A surface of short strands and loops, rich in small and polar residues and with almost no charge, poses a particular chemical problem: a binder must make do with exposed backbone groups and scattered nonpolar side chains. Such was the site on the Cyanovirin-N domain-containing protein from Ceratobasidium theobromae, for which a nanobody (VHH) was designed. All structures and effects were computed rather than measured, each outcome resting on a prediction model's score for the interface.

Target sequence: MHFTNLLAFAGASLVAVSGVQAANNFGTTCNSITMTSNNVLRASCRKVNGSYSTSTLDLNRCVVNNSGNLGCQSNGNYAYSCNYCGLVGSGSTTMSCQCSPGGHYTTLNLNNCVGNNDGSLTC

Starting nanobody: QVQLQESGGGLVQAGGSLRLSCAASGSSGSIKIATWYRQAPGKQREWVATMIPGGITEYASSVEGRFTLSRDNAKNTVYLQMNSLKPEDTAVYYCNLYIGNVHYWGQGTQVTVSS

A model of the two together, with the target as the first chain:
Amino acid sequence: MHFTNLLAFAGASLVAVSGVQAANNFGTTCNSITMTSNNVLRASCRKVNGSYSTSTLDLNRCVVNNSGNLGCQSNGNYAYSCNYCGLVGSGSTTMSCQCSPGGHYTTLNLNNCVGNNDGSLTC
Amino acid sequence: QVQLQESGGGLVQAGGSLRLSCAASGSSGSIKIATWYRQAPGKQREWVATMIPGGITEYASSVEGRFTLSRDNAKNTVYLQMNSLKPEDTAVYYCNLYIGNVHYWGQGTQVTVSS
């Protein structure tokens, strides 16, 4: 609801430290967001020191297919039953897949599952 | 930026035909998967048809035998030929193209089948 979220006020320094250690919401501190395969997320993420680091993350460690609905779950191995996974629009944080049964799509905002740990994608 | 344009919709009498087109502009790669969905007013979006690599096609049971997918790779365009249209086919039709591990959606094209 407000235009300046994390960086425009006195709390910016606290948010910056928190941002590079966030448990999720990687999209707020990462750019160049792509998927390089059915299950591998790649992004350039901001480190505590202000520089950027490129890392990859196997989303099987973070995402589950729950009877055709993607969700966050440690070692959910969604890609064993989901194909043609990709971001919804270039650089988006939302992934879409066609999961069992075939021909149906399901989406997940990866900000719900993926964070940034000092420049490295994590979940 | 890749943009999709669906076209070919309109008003047609039951039993008639329409051909929908889905063209990608700004694309840097070939279409791997093309999928058509449709959404009637007040209903959830439903799957209609998919073309996967190798030109293999799949159809929802409600349209099988009446709808045919084809593509022109040189134009980055996918077509949905819709024959023997029924009032139940009335919906906004959406194209989804999977290019370079990204899903692109068009704005939709209206198909209205009158009895």

Numbering ran sequentially along each chain rather than following an antibody scheme. At the start, the binder's CDR3 lay along a target strand, with N101 and H103 forming backbone hydrogen bonds to target L87 and G89. All edits were to the binder, and each variant was made from and compared with the baseline, the best design up to that point.

The variant with T35K in CDR1 and V102Y in CDR3 was inferior by the score. Binder T35 had only grazed target Q98, while V102 had rested against target G89. The model could not place the variant with confidence, so neither new side chain could be assessed, and both were dropped.

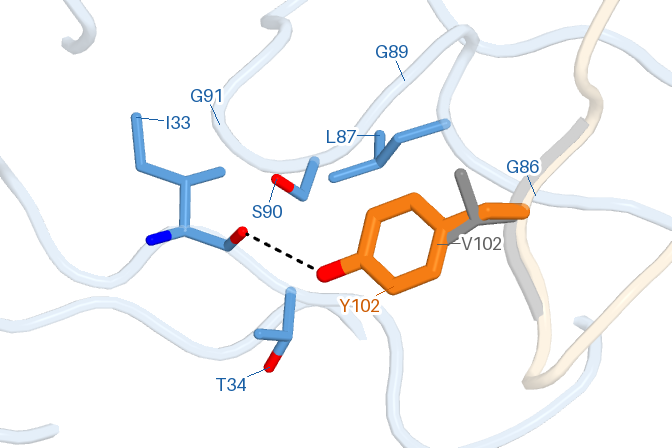
V102Y is shown near target L87, G89 and S90, with the old side chain in gray, the new one in orange and target residues in blue. The close-ups each come from a single predicted structure, whose polar contacts are dashed; a bond that most other predictions lack is treated as absent in the text.

Combining I33L in CDR1 with H103Y in CDR3 was predicted to weaken binding. Binder I33 had contacted target Y84, and H103 had hydrogen-bonded to the backbone of target Y84 and S96. Tyrosine may have been unable to reproduce that geometry, but no reliable complex emerged to show it. The baseline stood.

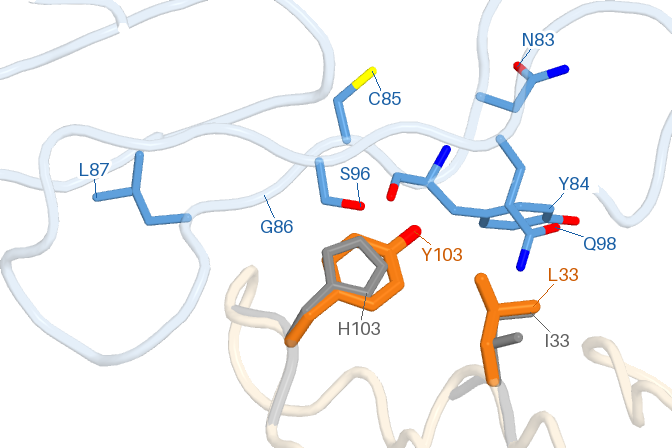
H103Y and I33L are overlaid on the earlier design's pose, near target Y84, G86 and S96.

N101F, in CDR3, made the nanobody far more likely to bind, by the model. Asparagine had touched target M35 and hydrogen-bonded to its backbone. Phenylalanine gave up that bond but spread across target M35, T36 and S37, while keeping the backbone pairing with L87. Burying this patch under a flat, nonpolar ring apparently outweighed both the lost bond and a lost contact between binder Y37 and target Y105. The variant became the baseline.

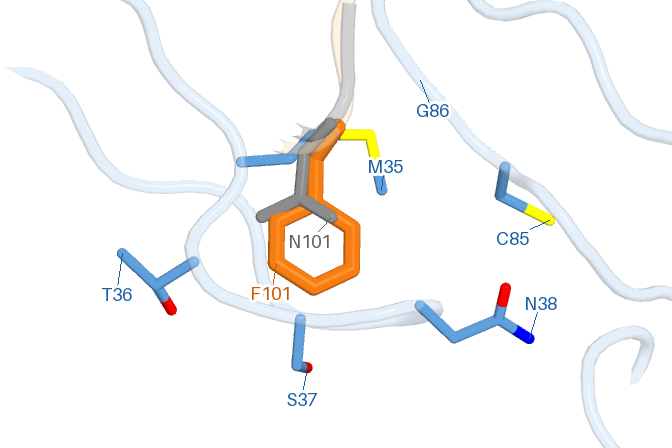
N101F is shown beside target M35, T36 and S37.

I52T in CDR2 together with H103W proved superior by the score, and both were carried forward. Neither residue at binder position 52 held a steady target contact. W103 matched the histidine's interactions, including packing against target G86, S96 and Y105 and hydrogen bonds to the Y84 and S96 backbone, plausibly because both rings carry an NH donor. The contacts did not explain the gain.

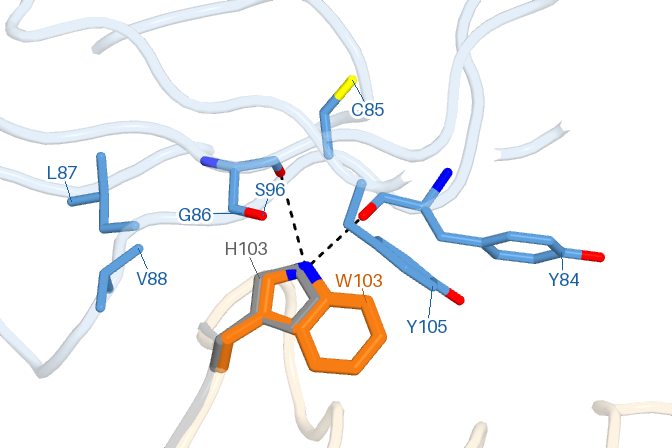
H103W is shown among target Y84, G86, S96 and Y105.

With F101W and V102L, the nanobody was less likely to bind, by the model. W101 kept the phenylalanine's contacts and also reached target N38, while L102 lay against target L87 and S90 instead of G89. Binder Y104 lost its hydrogen bond to target S90. The extra bulk may have disturbed the loop's fit, and neither edit was retained.

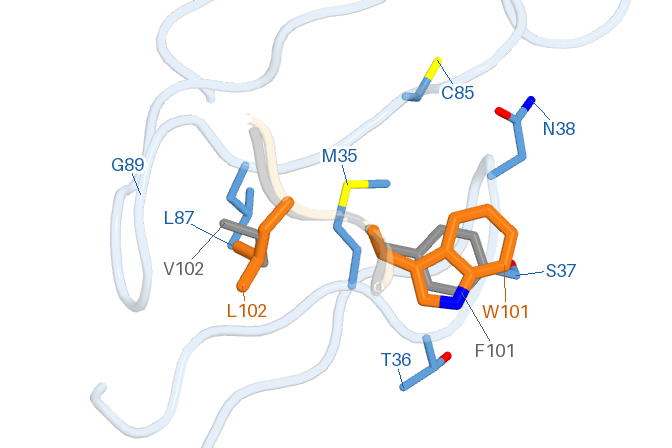
F101W and V102L are shown with target M35, N38, L87 and G89.

I33V with the CDR3 edit Y98T was predicted to weaken binding greatly. Binder I33 and Y98 had both leaned on target Y84, and Y98 had also contacted target C85 and hydrogen-bonded to its backbone. Shortening both may have left Y84 poorly covered, although the variant's placement was too uncertain to tell. It was discarded.

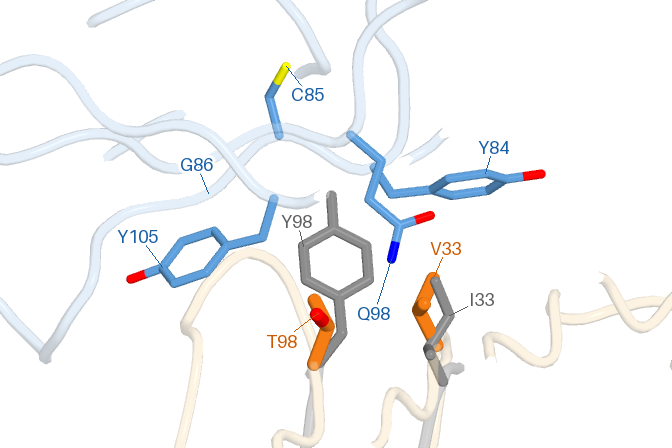
Y98T and I33V are shown near target Y84 and C85.

The pair Y98F and F101V was far inferior by the score. F98 still packed against target Y84 and C85 but, lacking a hydroxyl, lost the hydrogen bond. V101 only brushed target M35 and C85 to L87, giving up the ring's broad coverage. A new hydrogen bond from binder W105 to target Y105 evidently did not compensate, and the baseline was unchanged.

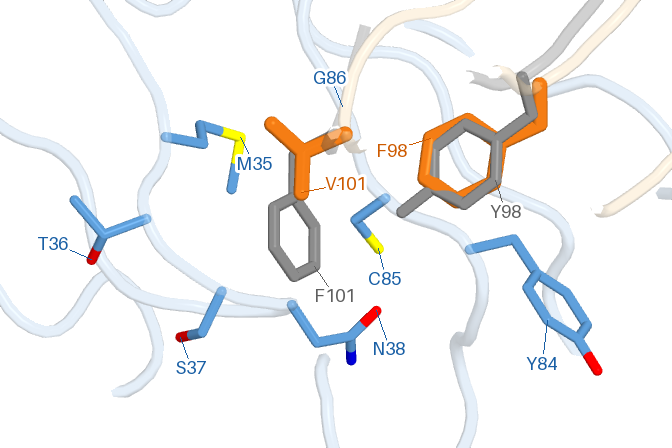
F101V and Y98F are shown with target M35, S37, Y84 and C85.

I33L, this time paired with the reversion W103H, was predicted to strengthen binding. L33 contacted target Y84 as isoleucine had, and H103 kept the tryptophan's hydrogen bonds but left target Y105. Binder Y37 regained its packing on Y105 and bonded to the backbone of target H104, while binder Y104 lost its bond to target S90. The smaller ring may have let the framework settle closer, though neither edit was isolated. The new baseline carried L33, T52, F101 and H103. Leucine's acceptance here suggested that H103Y had been the liability in the earlier pairing.

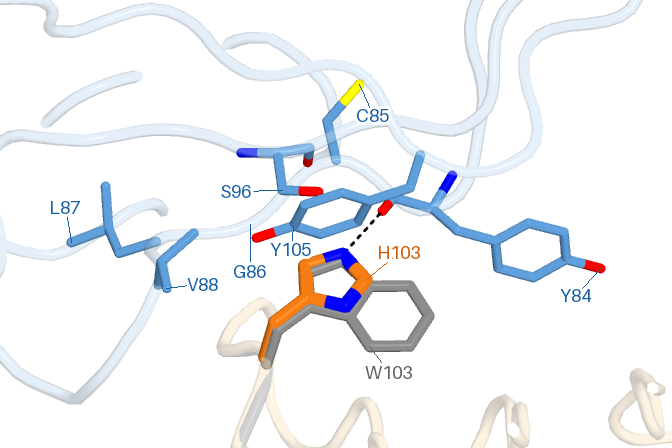
W103H is shown among target Y84, G86, S96 and Y105.

S28D and S30P, both in CDR1, left the score about level. Neither position engaged the target steadily before or after, so the added charge and rigidity had no evident role in the interface. Both serines stayed.

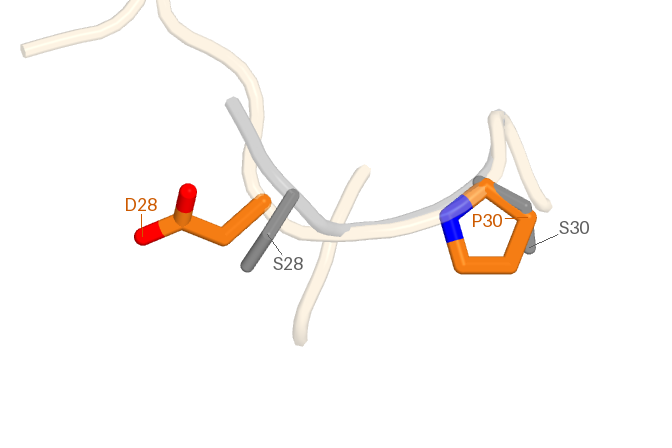
S28D and S30P are shown, with no target residue close enough to be drawn.

Y98L alone was about as likely to bind as the baseline, by the model. Leucine kept the packing on target Y84 but lost both the contact and the hydrogen bond with C85, while binder V102 gained a contact with target S90. The hydrogen bond thus appeared dispensable, pointing to F101V as the likelier cause of the decline seen with Y98F. Tyrosine was kept.

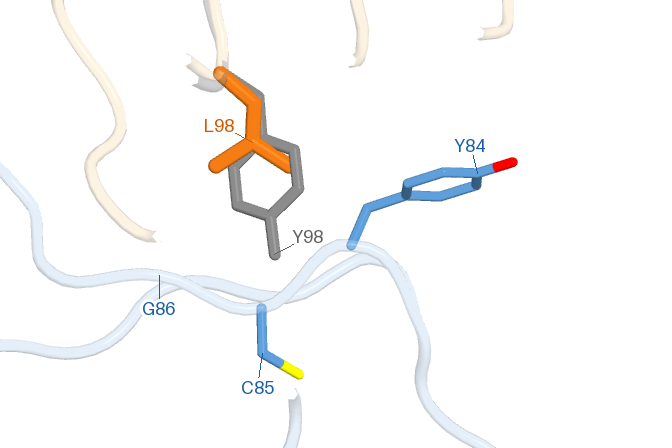
Y98L is shown beside target Y84, C85 and G86.

Introducing L33S and F101S made the nanobody far less likely to bind, by the model, and the baseline remained. Small polar side chains replaced the nonpolar cover over target Y84 and over target M35 to S37. Losing both patches was a plausible cause, but the model found no dependable binding arrangement.

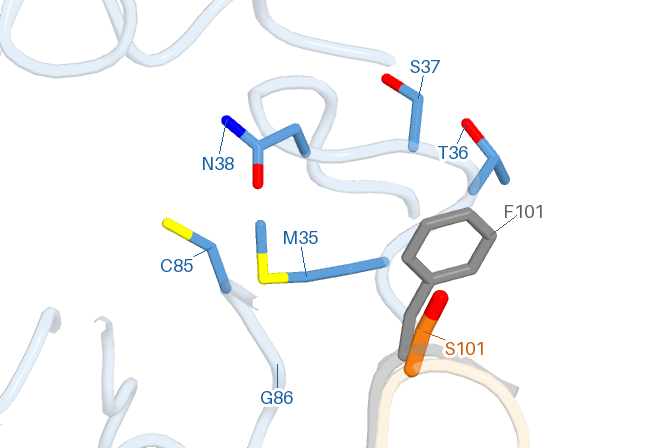
F101S is shown beside target M35, T36 and S37.

A variant carrying H103N and Y104R in CDR3 was far inferior by the score and was set aside. Binder H103 had packed against target G86 and S96 amid several hydrogen bonds, whereas Y104 had scarcely reached target S90. Asparagine can donate hydrogen bonds but may have lacked the ring's reach and surface. The new contacts were too uncertain to read.

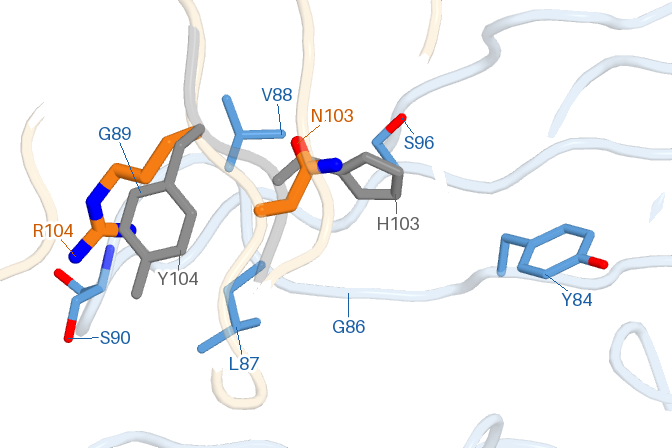
H103N and Y104R are overlaid on the earlier design's pose, near target G86, S90 and S96.

S28D with the CDR2 edit I56T had no appreciable predicted effect on binding. Old and new residues alike lacked a lasting target contact, and neither edit was adopted.

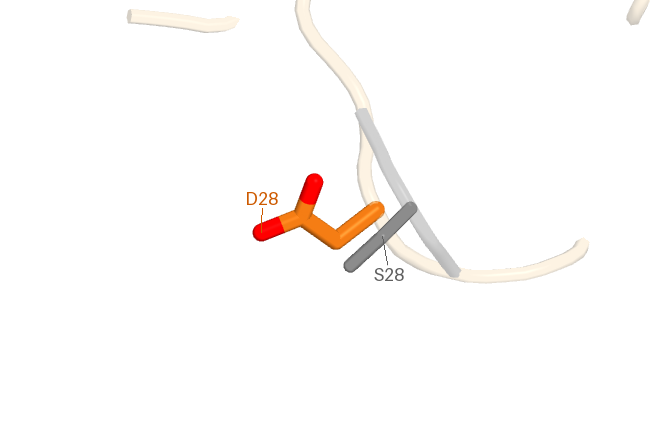
S28D is shown, with no target residue close enough to be drawn.

Y104R by itself was predicted to weaken binding and was not kept. Arginine formed a hydrogen bond to target S90, which tyrosine had only skimmed, so the contacts did not account for the decline. The drop was smaller than with H103N included, suggesting that losing the histidine had carried its own cost.

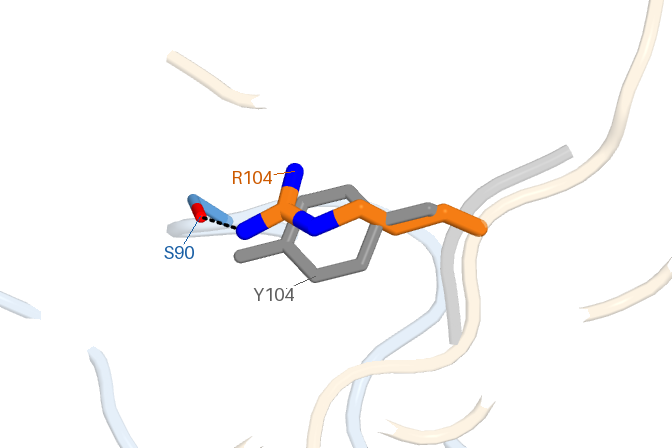
Y104R is shown beside target S90.

T50H, in CDR2, was comparable to the baseline by the score. Histidine turned a marginal contact with target Q98 into a hydrogen bond, which perhaps did little more than replace bonds to water. Threonine remained.

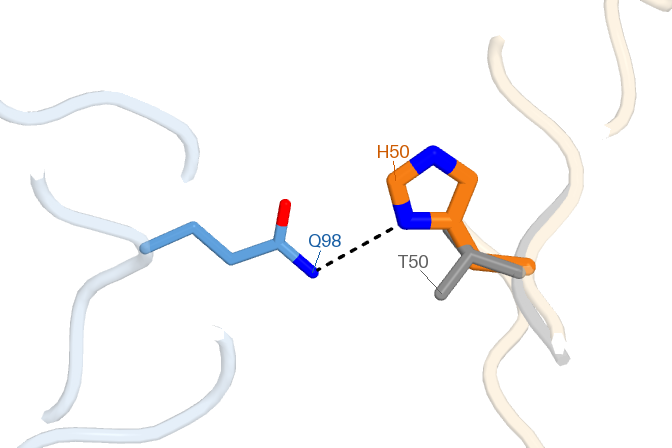
T50H is shown beside target Q98.

S30P alone left the likelihood of binding essentially unchanged, by the model. Proline, like serine, made no steady contact with the target and was not carried forward.

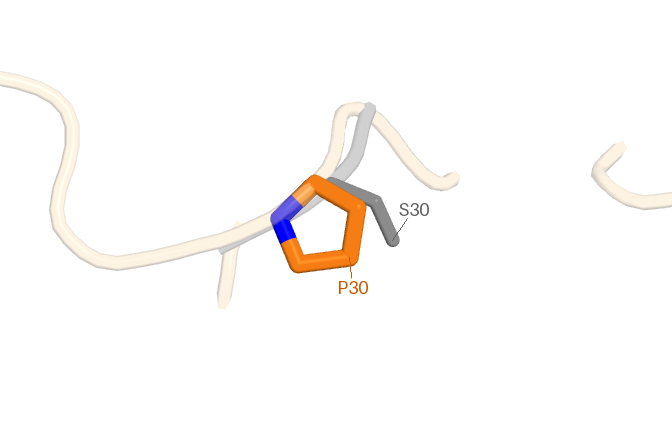
S30P is shown, with no target residue close enough to be drawn.

Together, L33P and Y98I were predicted to weaken binding greatly. Both new residues still touched target Y84, but I98 lost the interactions with C85. Binder Y37 shifted its hydrogen bond from the backbone of target H104 to that of Y105, and V102 gained a contact with target S90. Because Y98L had tolerated the same loss at C85, proline's backbone constraint or isoleucine's branching was the likelier cause. The baseline held.

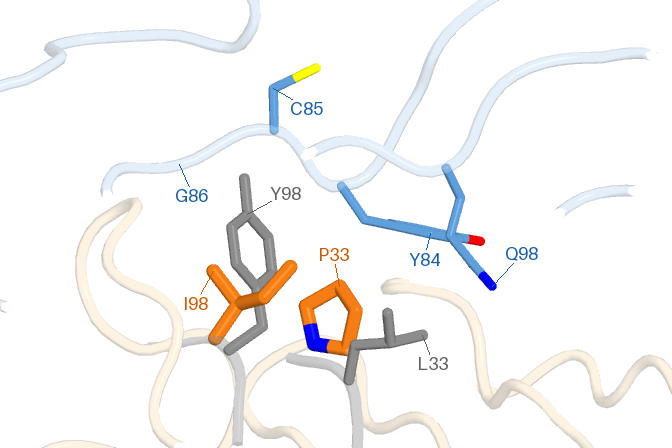
Y98I and L33P are shown near target Y84 and C85.

The best design overall differed from the start by I33L, I52T and N101F. It was far superior by the score, and its interface was predicted with confidence.

Final nanobody: QVQLQESGGGLVQAGGSLRLSCAASGSSGSIKLATWYRQAPGKQREWVATMTPGGITEYASSVEGRFTLSRDNAKNTVYLQMNSLKPEDTAVYYCNLYIGFVHYWGQGTQVTVSS

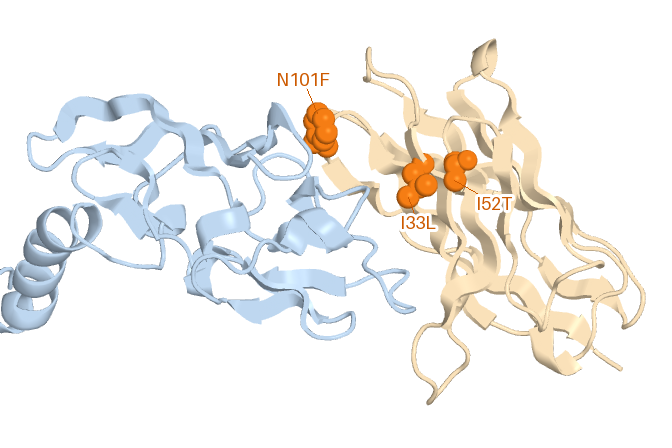
The whole final complex is shown with the target in pale blue, the binder in pale orange and the side chains that differ from the start as orange spheres.

For this target, the predictions favored a CDR3 paired by its backbone with target L87 and G89, with phenylalanine at binder position 101 covering target M35 to S37. At 103 they favored a ring with an NH donor facing the backbone of target Y84 and S96, with histidine in the best design. Target Y84 was best served by nonpolar cover from binder L33, P53 and either tyrosine or leucine at 98, while framework residues Y37, R45, W47 and W105 met target H104 and Y105. The predictions argued against arginine at binder position 104 and, on evidence from paired edits only, against small residues at 101, anything bulkier than valine at 102, tyrosine or asparagine at 103, and shrinking 33 and 98 together. Edits at binder positions 28, 30 and 56, and an added hydrogen bond from 50, offered no predicted advantage.